The target is a glycerophosphoryl diester phosphodiesterase from Flavobacteriaceae. The site considered here combines a helical surface rich in acidic side chains, a set of neighboring loops, and a pocket lined by polar and nonpolar residues from the strands.

Target sequence: MTSKCLVIGHRGAKAYVAENTLESIQKALDFNVDGIEIDVHCCASGELVVFHDFTLDRMTNGNGKLEEYTLSELKDFLVDGQYKIPTLEEVIQLIDRKSLLNIELKGKHTAEATCLTIQDYVDHKGWAYTDFLVSSFDYHELEDAFKTNRHIPLGVLTNDNMDEALAVAETIRAQAINPNFKIVNRDNVKLAQDKNYNVNVWTVNDAADIKRMKAYGVHAIISDTPDKV

Starting design, an 84-residue minibinder: DDDEDDEALRRFAKFIVKQFPKDKDEPDEKLRELYKQLLEAAKKVLKNPGDGDNQEEFRKRFHAYQDYRFEYKRKNQGEDEDDR

The two are predicted to dock like this:
């Protein structure tokens, strides 16, 4: 196997098209990315929607907590004045297995529904578990994902503690550590890789940082500008 | 693979004990108390590794510590502005 650094589009292609929209994801696919990262929440009517913030105010013409709206209500808002908030299933269908899908569990209590959605696509719609990575900063959500379906690849996100992330990863048999690029160095990347974890760094946009991450031998780079990785 | 899961939990408990006294520098009193409770539960797991009650208590204390730490960081320290 060649030691190729994979390219993952952050929330699609966030630098070019509004984050976490079908249009941003299509832009990332147009760049031939290896993977696409998105964020999911559970809305008031129970569906998984793709959105980063806990409130609507920054990205939409709506306001307040996303989790308090039904899917029908969320679909009436406009992202960046022109796009719709997608469902997880709409994103899966758009990708159509053309790239890996890294699903971050951003909202509360999203793990079980996410894993059951993945399981349905694998069992009934021709997908493979290796088409997915489920990641979170919330170790409780990762434990819930592990309990729901052990076949789903998991990634441990961390801002500030590589050793803690590695210790947690062992308890849930995770496949990846997804650290903030600012805390990695050649030694801790090597340590994780020697333990057979993929290291996927985020969010790396500056050319010098991209070059430095490649030199450390990271498995993947998550970028707002995936075309420049 | 219950034996592998038990051993992974024991190694995590060992990691927690190794990180004592990290809580000395934590300014938030509730975080310090939750970490102290987690540390005590970890020590019990290490003392009697096959004891299911100790394992359950350790998981409970870990979840309580992590839930509060996650909310505390969101509220008081901020994450990197993006995220993640």
């Amino acid at each position: 196997m060649t030691s190729k650094c994979l390219v993952i589009g952050h929330r699609g292609a966030k630098a070019y098209v509004a984050e976490n929209t079908l249009e941003s994801i299509q832009k990332a696919l147009d760049f031939n990315v290896d993977g696409i990262e998105i964020d999911v929440h559970c809305c008031a009517s129970g569906e998984l929607v793709v959105f980063h913030d806990f409130t609507l105010d920054r990205m939409t013409n709506g306001n307040g907590k996303l989790e308090e709206y039904t899917l029908s209500e969320l679909k009436d808002f406009l992202v960046d004045g022109q796009y719709k908030i997608p469902t997880l299933e709409e994103v899966i269908q758009l990708i159509d297995r053309k790239s890996l899908l890294n699903i971050e569990l951003k909202g509360k209590h999203t793990a079980e529904a996410t894993c059951l959605t993945i399981q349905d696509y694998v069992d009934h719609k021709g997908w493979a578990y290796t088409d997915f990575l489920v990641s979170s900063f919330d170790y409780h959500e990762l434990e819930d994902a592990f309990k729901t379906n052990r076949h789903i690849p998991l990634g441990v996100l961390t801002n500030d503690n590589m050793d803690e992330a590695l210790a947690v990863a062992e308890t849930i048999r995770a496949q990846a550590i997804n650290p903030n690029f600012k805390i990695v160095n050649r030694d801790n990347v090597k340590l994780a890789q020697d333990k057979n974890y993929n290291v996927n760094v985020w969010t790396v946009n500056d050319a010098a940082d991209i070059k430095r991450m490649k030199a450390y031998g990271v498995h993947a780079i998550i970028s707002d500008t995936p075309d420049k990785v | 693979d219950d034996d592998e899961d038990d051993e992974a939990l024991r190694r995590f408990a060992k990691f927690i004990v190794k990180q004592f006294p990290k809580d000395k520098d934590e300014p938030d009193e509730k975080l310090r108390e939750l970490y102290k409770q987690l540390l005590e539960a970890a020590k019990k797991v290490l003392k009697n590794p096959g004891d299911g009650d100790n394992q359950e208590e350790f998981r409970k204390r870990f979840h309580a510590y992590q839930d509060y730490r996650f909310e505390y960081k969101r509220k008081n320290q901020g994450e990197d502005e993006d995220d993640r």

No experiment stands behind the structures or binding outcomes that follow; all are computed predictions. Each mutant is made from, and compared with, the best design so far, called the current lead. At first this is the starting design, which cannot be placed reliably on the target.

What impact does E81Y/R84H have on the binding strength of this binder?

Result: Predicted binding strength increases greatly, and the binder gains a defined pose. Both edits lie in its C-terminal loop. Tyr81 rests against the target's Asn159 and Asp160. His84 reaches into the pocket among target residues Glu37, Phe137, Leu157, Trp202 and Ile222, making backbone hydrogen bonds to His10 and Arg11 there. The tail seems to act as an anchor, though this mutant cannot divide the credit between its edits. Both are carried forward.

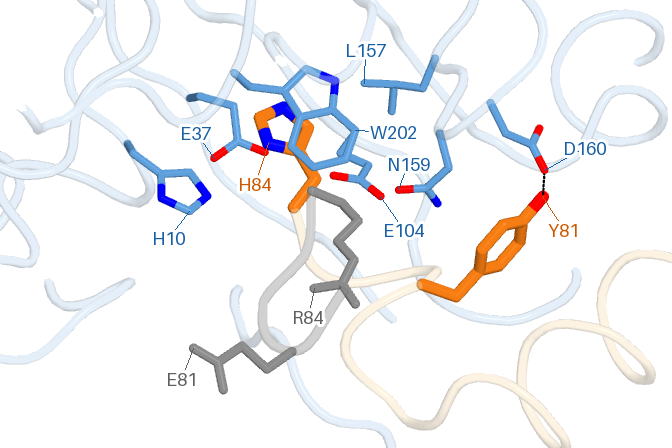
E81Y/R84H, with old side chains in gray, new ones in orange, and target residues including His10, Asn159, Asp160 and Trp202 in blue. Only one of the repeated predictions is pictured each time, with dashes for its possible hydrogen bonds; the description keeps to bonds found in a majority of the models.

In terms of binding, is the F15H mutant an improvement or a regression over the current lead?

Result: A predicted regression. In the binder's first helix, histidine meets the same target residues as phenylalanine: Asp163, Glu164 and Ala167. Contacts even appear elsewhere, so the contacts alone do not explain the loss. A more polar ring may be a poorer cover for the methyl group of Ala167. Phe15 stays.

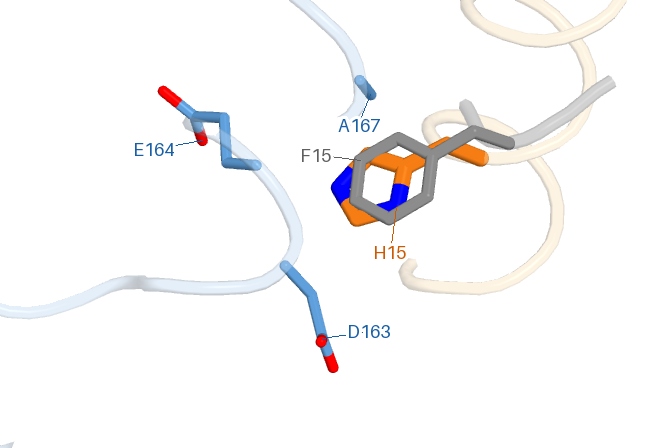
F15H beside target residues Asp163, Glu164 and Ala167.

Is H84R harmful or helpful?

Result: Harmful, by prediction. Restoring the binder's terminal arginine gives up the pocket contacts, leaving it against only the target's Phe137. A new salt bridge from binder Asp80 to target Lys182 does not compensate. This reversal shows that His84 contributes in its own right, perhaps because arginine is too long to fit, and the histidine is kept.

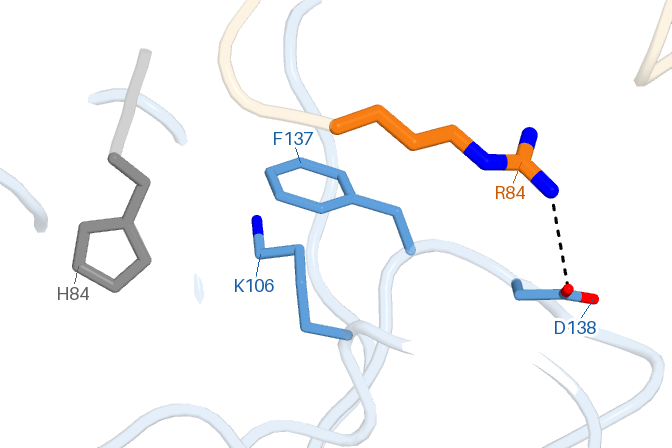
H84R near target Lys106, Phe137 and Asp138, with the old binder laid onto the new pose.

How does D1A/A8G affect binding strength?

Result: Computed binding strength decreases. The binder's first residue loses its backbone hydrogen bond to target Arg173. In the first helix, Ala8 sits against target Glu170, whereas Gly8 only grazes target Thr171. New salt bridges, from binder Glu4 and Arg59 to target Arg173 and Glu143 respectively, are not enough. Glycine may loosen the helix as well as reduce packing, but the edits are not tested apart. Neither is kept.

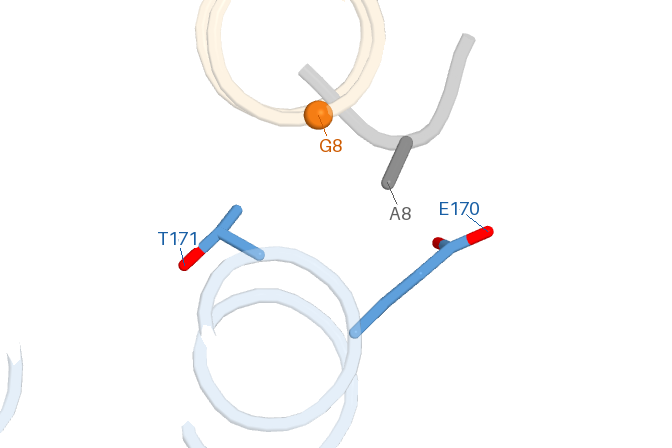
A8G beside target Glu170 and Thr171.

Is the H84N mutant an improvement or a regression in binding?

Result: Neither; it is predicted to perform on par. Asparagine keeps the binder's terminus against target Phe137, Leu157 and Trp202, and exchanges the backbone hydrogen bonds for a hydrogen bond to target Glu104. The pocket thus appears to accept another polar side chain of moderate size. The current lead retains His84.

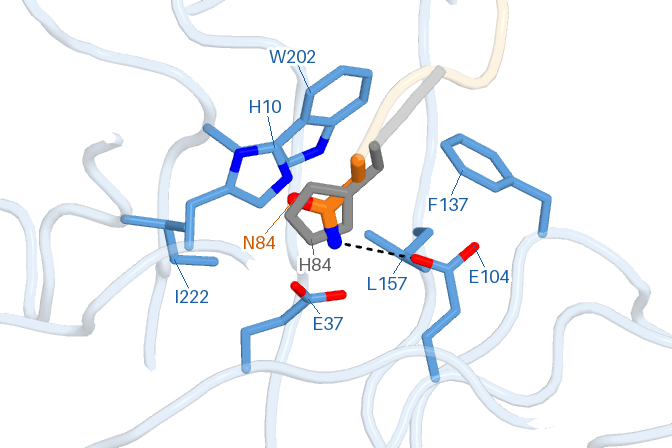
H84N among target residues including Glu104, Phe137, Leu157 and Trp202.

Does R11Y/D82S harm or help?

Result: It harms predicted binding severely, and the mutant has no dependable pose. In the current lead, the binder's Arg11 lies against target Glu170 and forms a salt bridge with it, while Asp82 in the tail only brushes target Lys106, Phe137 and Asn159. Losing the first helix's charge pair is a plausible cause, but the serine may share the blame. Both edits are dropped.

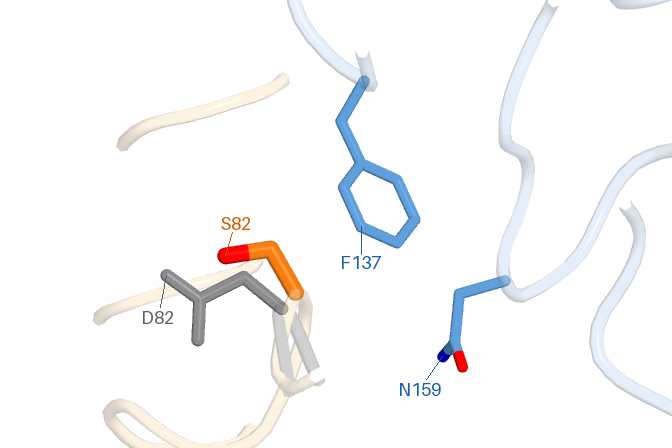
D82S near target Phe137 and Asn159.

What does Y81N do to binding strength?

Result: Modelled binding strength decreases. The binder's Tyr81 lies along the target loop at Asn159 and Asp160, but asparagine finds no lasting partner. Binder Phe62 also loses touch with target Val168. A broad aromatic ring probably offers a packing surface that a small amide cannot, and Tyr81 remains.

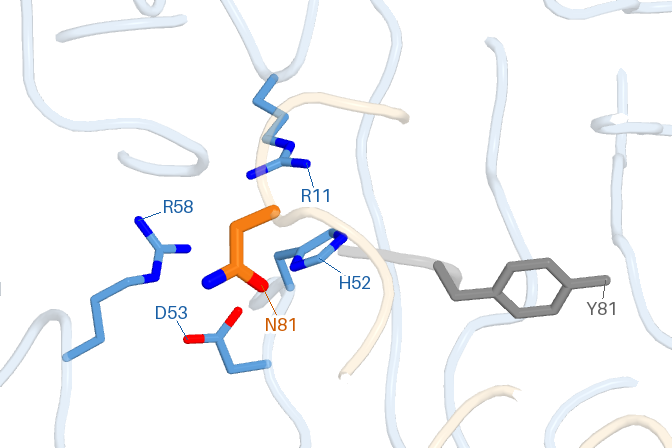
Y81N with target Arg11, His52, Asp53 and Arg58, the old binder superposed on the new pose.

Compared with the current lead, is F62I an improvement or a regression?

Result: A large predicted regression. Phe62, in the binder's third helix, nestles against target Tyr139 and Val168, and with isoleucine the binder can no longer be placed with confidence. Being hydrophobic is apparently not enough here: the reach and flat shape of the ring seem to matter too. Phe62 is retained.

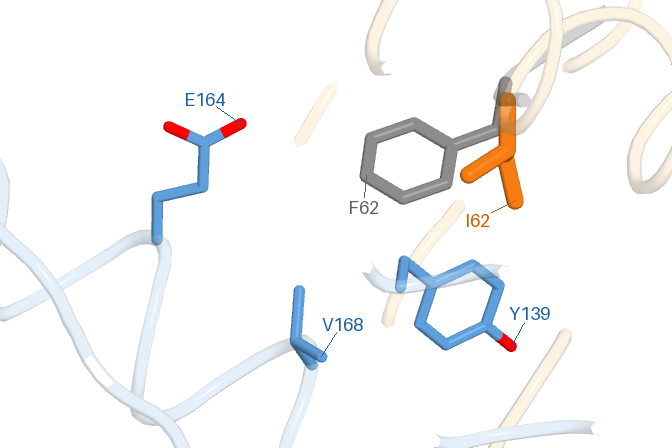
F62I with target Tyr139, Glu164 and Val168.

Is D82I harmful or helpful?

Result: Neither, according to the prediction. The binder's Asp82 makes only glancing contact with target Lys106, Phe137 and Asn159, and Ile82 makes a backbone hydrogen bond to Lys106. Such a bond needs no particular side chain, which may explain why so large a chemical change is tolerated. The edit is not adopted.

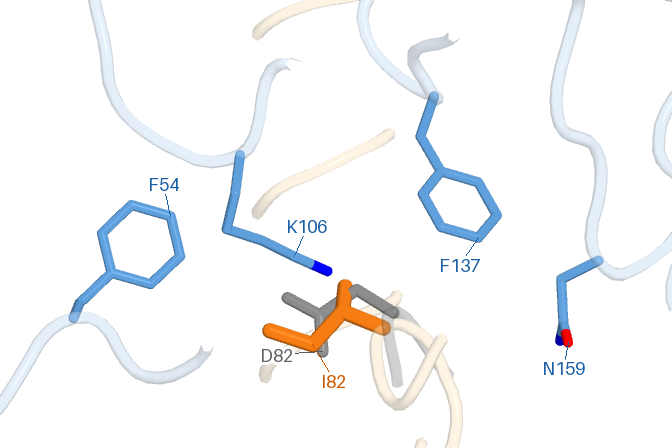
D82I near target Phe54, Lys106, Phe137 and Asn159.

What is the impact of Y81E/H84S on binding strength?

Result: Binding strength is expected to decrease. The binder's Glu81 loses the tyrosine's hold on target Asn159 and Asp160. Ser84 keeps a backbone hydrogen bond to target His10 and adds a hydrogen bond to Glu104, but its packing in the pocket shrinks to Trp202. Binder Asp83 gains a salt bridge with target Lys106. Reduced packing at either edited position could account for the decline, and the current lead stands.

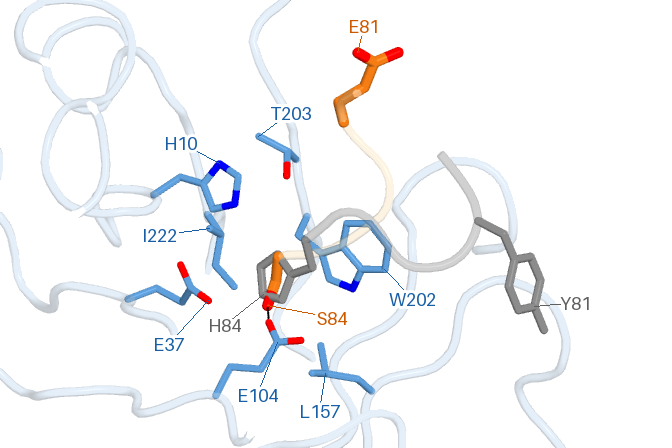
Y81E/H84S with target residues including His10, Glu104, Leu157 and Trp202.

For binding, is the H63F mutant an improvement or a regression?

Result: A regression, as modelled. His63 in the binder's third helix both touches and hydrogen-bonds to target His140 and Glu143. Phenylalanine keeps the packing and extends it to target Tyr139, but cannot form those bonds. Although binder Arg59 gains a salt bridge to Glu143, this polar patch seems to prefer a ring that can hydrogen-bond. His63 stays.

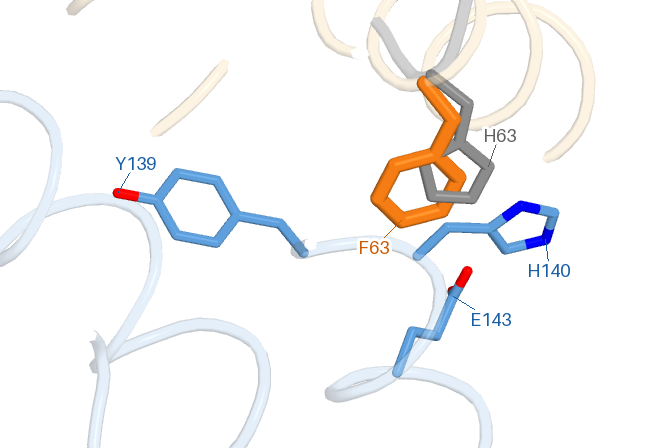
H63F against target Tyr139, His140 and Glu143.

Does Y81R hurt or help?

Result: It hurts, the prediction suggests. Arginine makes no persistent contact in place of the tyrosine's packing on target Asn159 and Asp160, despite a charge that could complement the aspartate. Binder His84 also loses its backbone hydrogen bonds to target His10 and Arg11, hinting that Tyr81 helps seat the end of the tail. The edit is discarded.

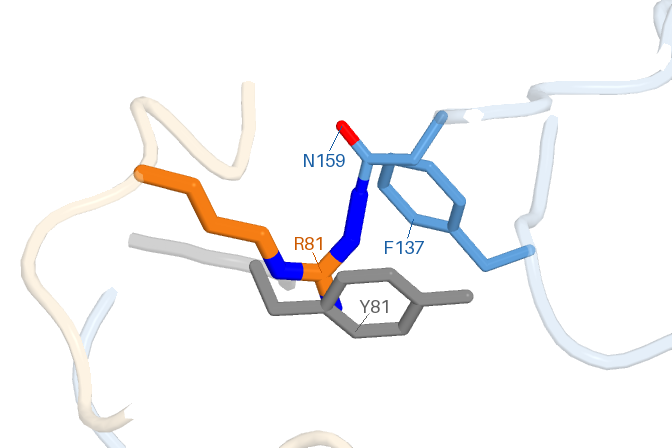
Y81R near target Phe137 and Asn159, with the old binder overlaid on the new pose.

How does binding strength respond to R69F?

Result: Predicted binding strength is essentially unaffected. The binder's third helix loses the salt bridge from Arg69 to target Glu164, and phenylalanine merely skims target Asp160. Binder Lys73 loses its bridge to Asp160 too, while binder Gln66 gains hydrogen bonds to the target backbone at Phe137 and Tyr139. Gains may offset losses, or these bridges may contribute little. Arg69 is kept.

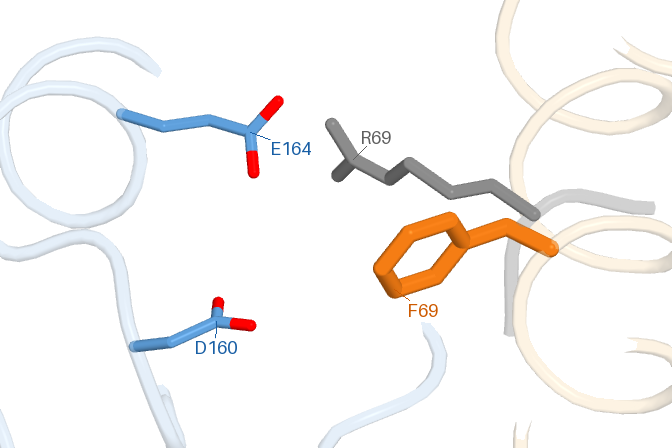
R69F beside target Asp160 and Glu164.

Is Q66H/K73S an improvement or a regression over the current lead?

Result: Neither; its computed binding is about level. In the binder's third helix, His66 leans on target Tyr139 just as glutamine does. Ser73 gives up lysine's salt bridge and scarcely reaches target Asp160, which also loses contact with binder Tyr81. Elsewhere, binder Glu4 pairs with target Arg173. The Lys73 bridge looks dispensable in this combination, but neither edit is carried forward.

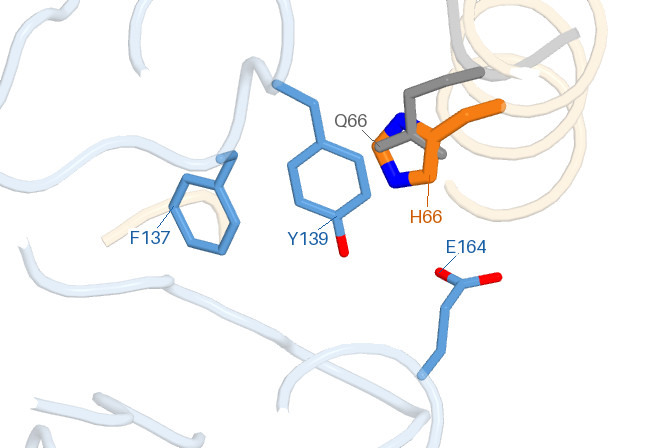
Q66H with target Phe137, Tyr139 and Glu164.

Is F62R harmful or helpful?

Result: Very harmful to predicted binding. Once again, no reliable pose emerges without the binder's phenylalanine against target Tyr139 and Val168. Acidic target residues lie nearby, yet arginine probably pays heavily for bringing a charge onto this nonpolar spot. Together with the isoleucine mutant, this points to a need for the aromatic ring, which stays.

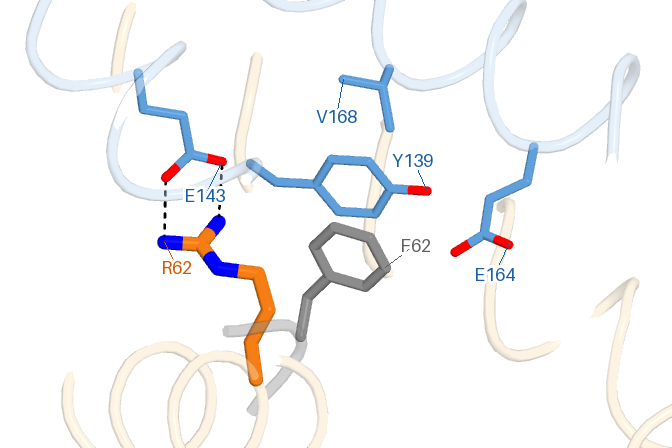
F62R among target Tyr139, Glu143, Glu164 and Val168.

What effect does F15V have on binding strength?

Result: Predicted binding strength increases. The binder's Val15 still meets target Asp163 and Ala167, but no longer Glu164. Along the same helix, Ala8 now touches target Thr171 and Gln19 hydrogen-bonds to target Asn161. The gain comes despite lost polar links from binder Asp1, Asp5 and His63 to target Arg173, Arg150 and His140, respectively. Since histidine fares worse here, a compact nonpolar side chain may let the helix settle better than either ring. This mutant becomes the current lead.

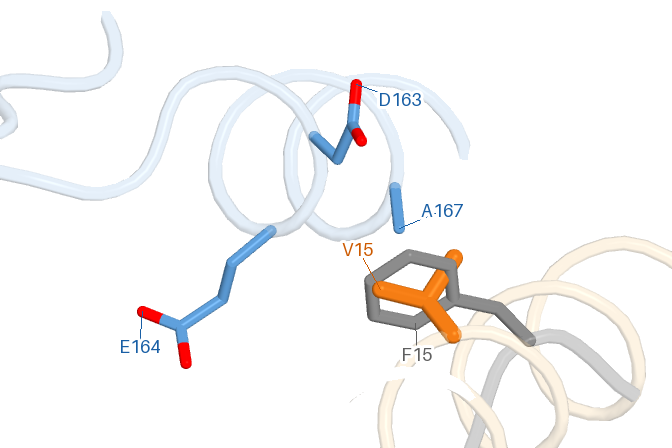
F15V beside target Asp163, Glu164 and Ala167.

In terms of binding, is D67R an improvement or a regression?

Result: A predicted improvement. Asp67 in the binder's third helix holds a negative charge close to target Asp138. Arginine instead forms a salt bridge with that aspartate and lies against target His140, while binder His63 gains packing with target Glu143. Turning repulsion into attraction is the likely reason for the gain, and the edit joins the current lead.

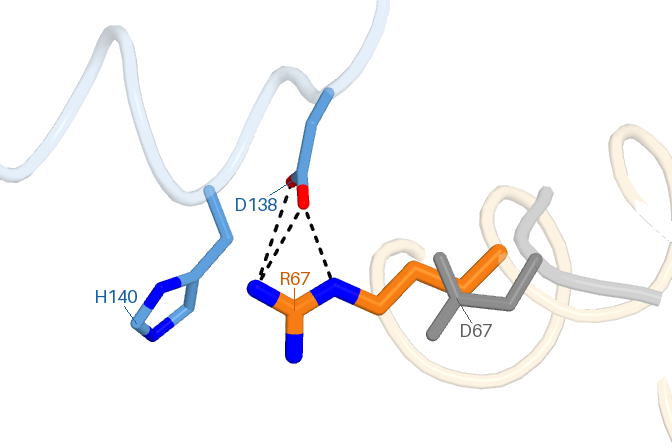
D67R with target Asp138 and His140.

Does K73R harm or help?

Result: Neither, as far as the prediction shows. Arginine at this binder position forms a salt bridge with target Asp160, as lysine does, and binder Arg67 adds a hydrogen bond to target His140. The two positive side chains appear interchangeable here, so Lys73 remains.

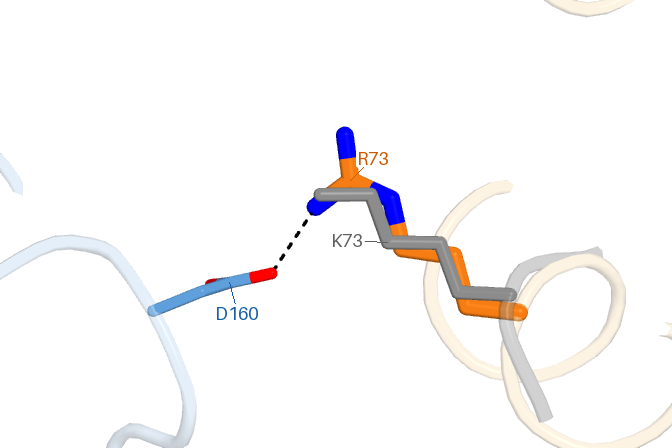
K73R beside target Asp160.

The best design overall carries F15V/D67R/E81Y/R84H. It has a confidently modelled interface and is predicted to bind far better than the starting design.

Final sequence: DDDEDDEALRRFAKVIVKQFPKDKDEPDEKLRELYKQLLEAAKKVLKNPGDGDNQEEFRKRFHAYQRYRFEYKRKNQGEDYDDH

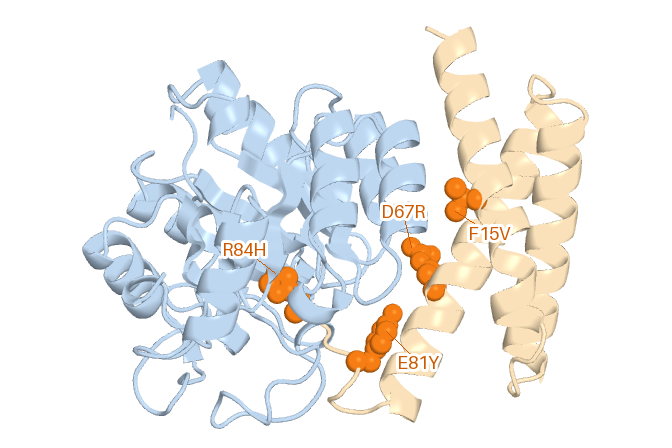
The whole final complex, with the target in pale blue, the binder in pale orange, and side chains that differ from the start as orange spheres.

For this target, the predictions favor a binder that lays two helices on the acidic surface and extends its tail into the pocket. In the tail, they favor a moderately sized polar residue at position 84, histidine or asparagine, and tyrosine at 81 against the target's Asn159 and Asp160. In the third helix, they favor phenylalanine at 62 on target Tyr139 and Val168, a hydrogen-bonding histidine at 63 near target Glu143, and arginine at 67 facing target Asp138. In the first helix, compact, nonpolar valine does best of the residues tried at 15. The binder's Ala8 and Arg11, beside target Glu170, also seem worth keeping, though each is changed only alongside another edit. Binder positions 66, 69, 73 and 82 each tolerate at least one substitution.

The predictions disfavor replacing the aromatic rings at 62 and 81, arginine at 84, histidine at 15, a nonpolar ring at 63, and a negative charge at 67. Even on this acidic target, added positive charge is not favored everywhere: arginine helps at 67, where it replaces a repelling charge and finds a partner, but hurts where it displaces a well-packed ring.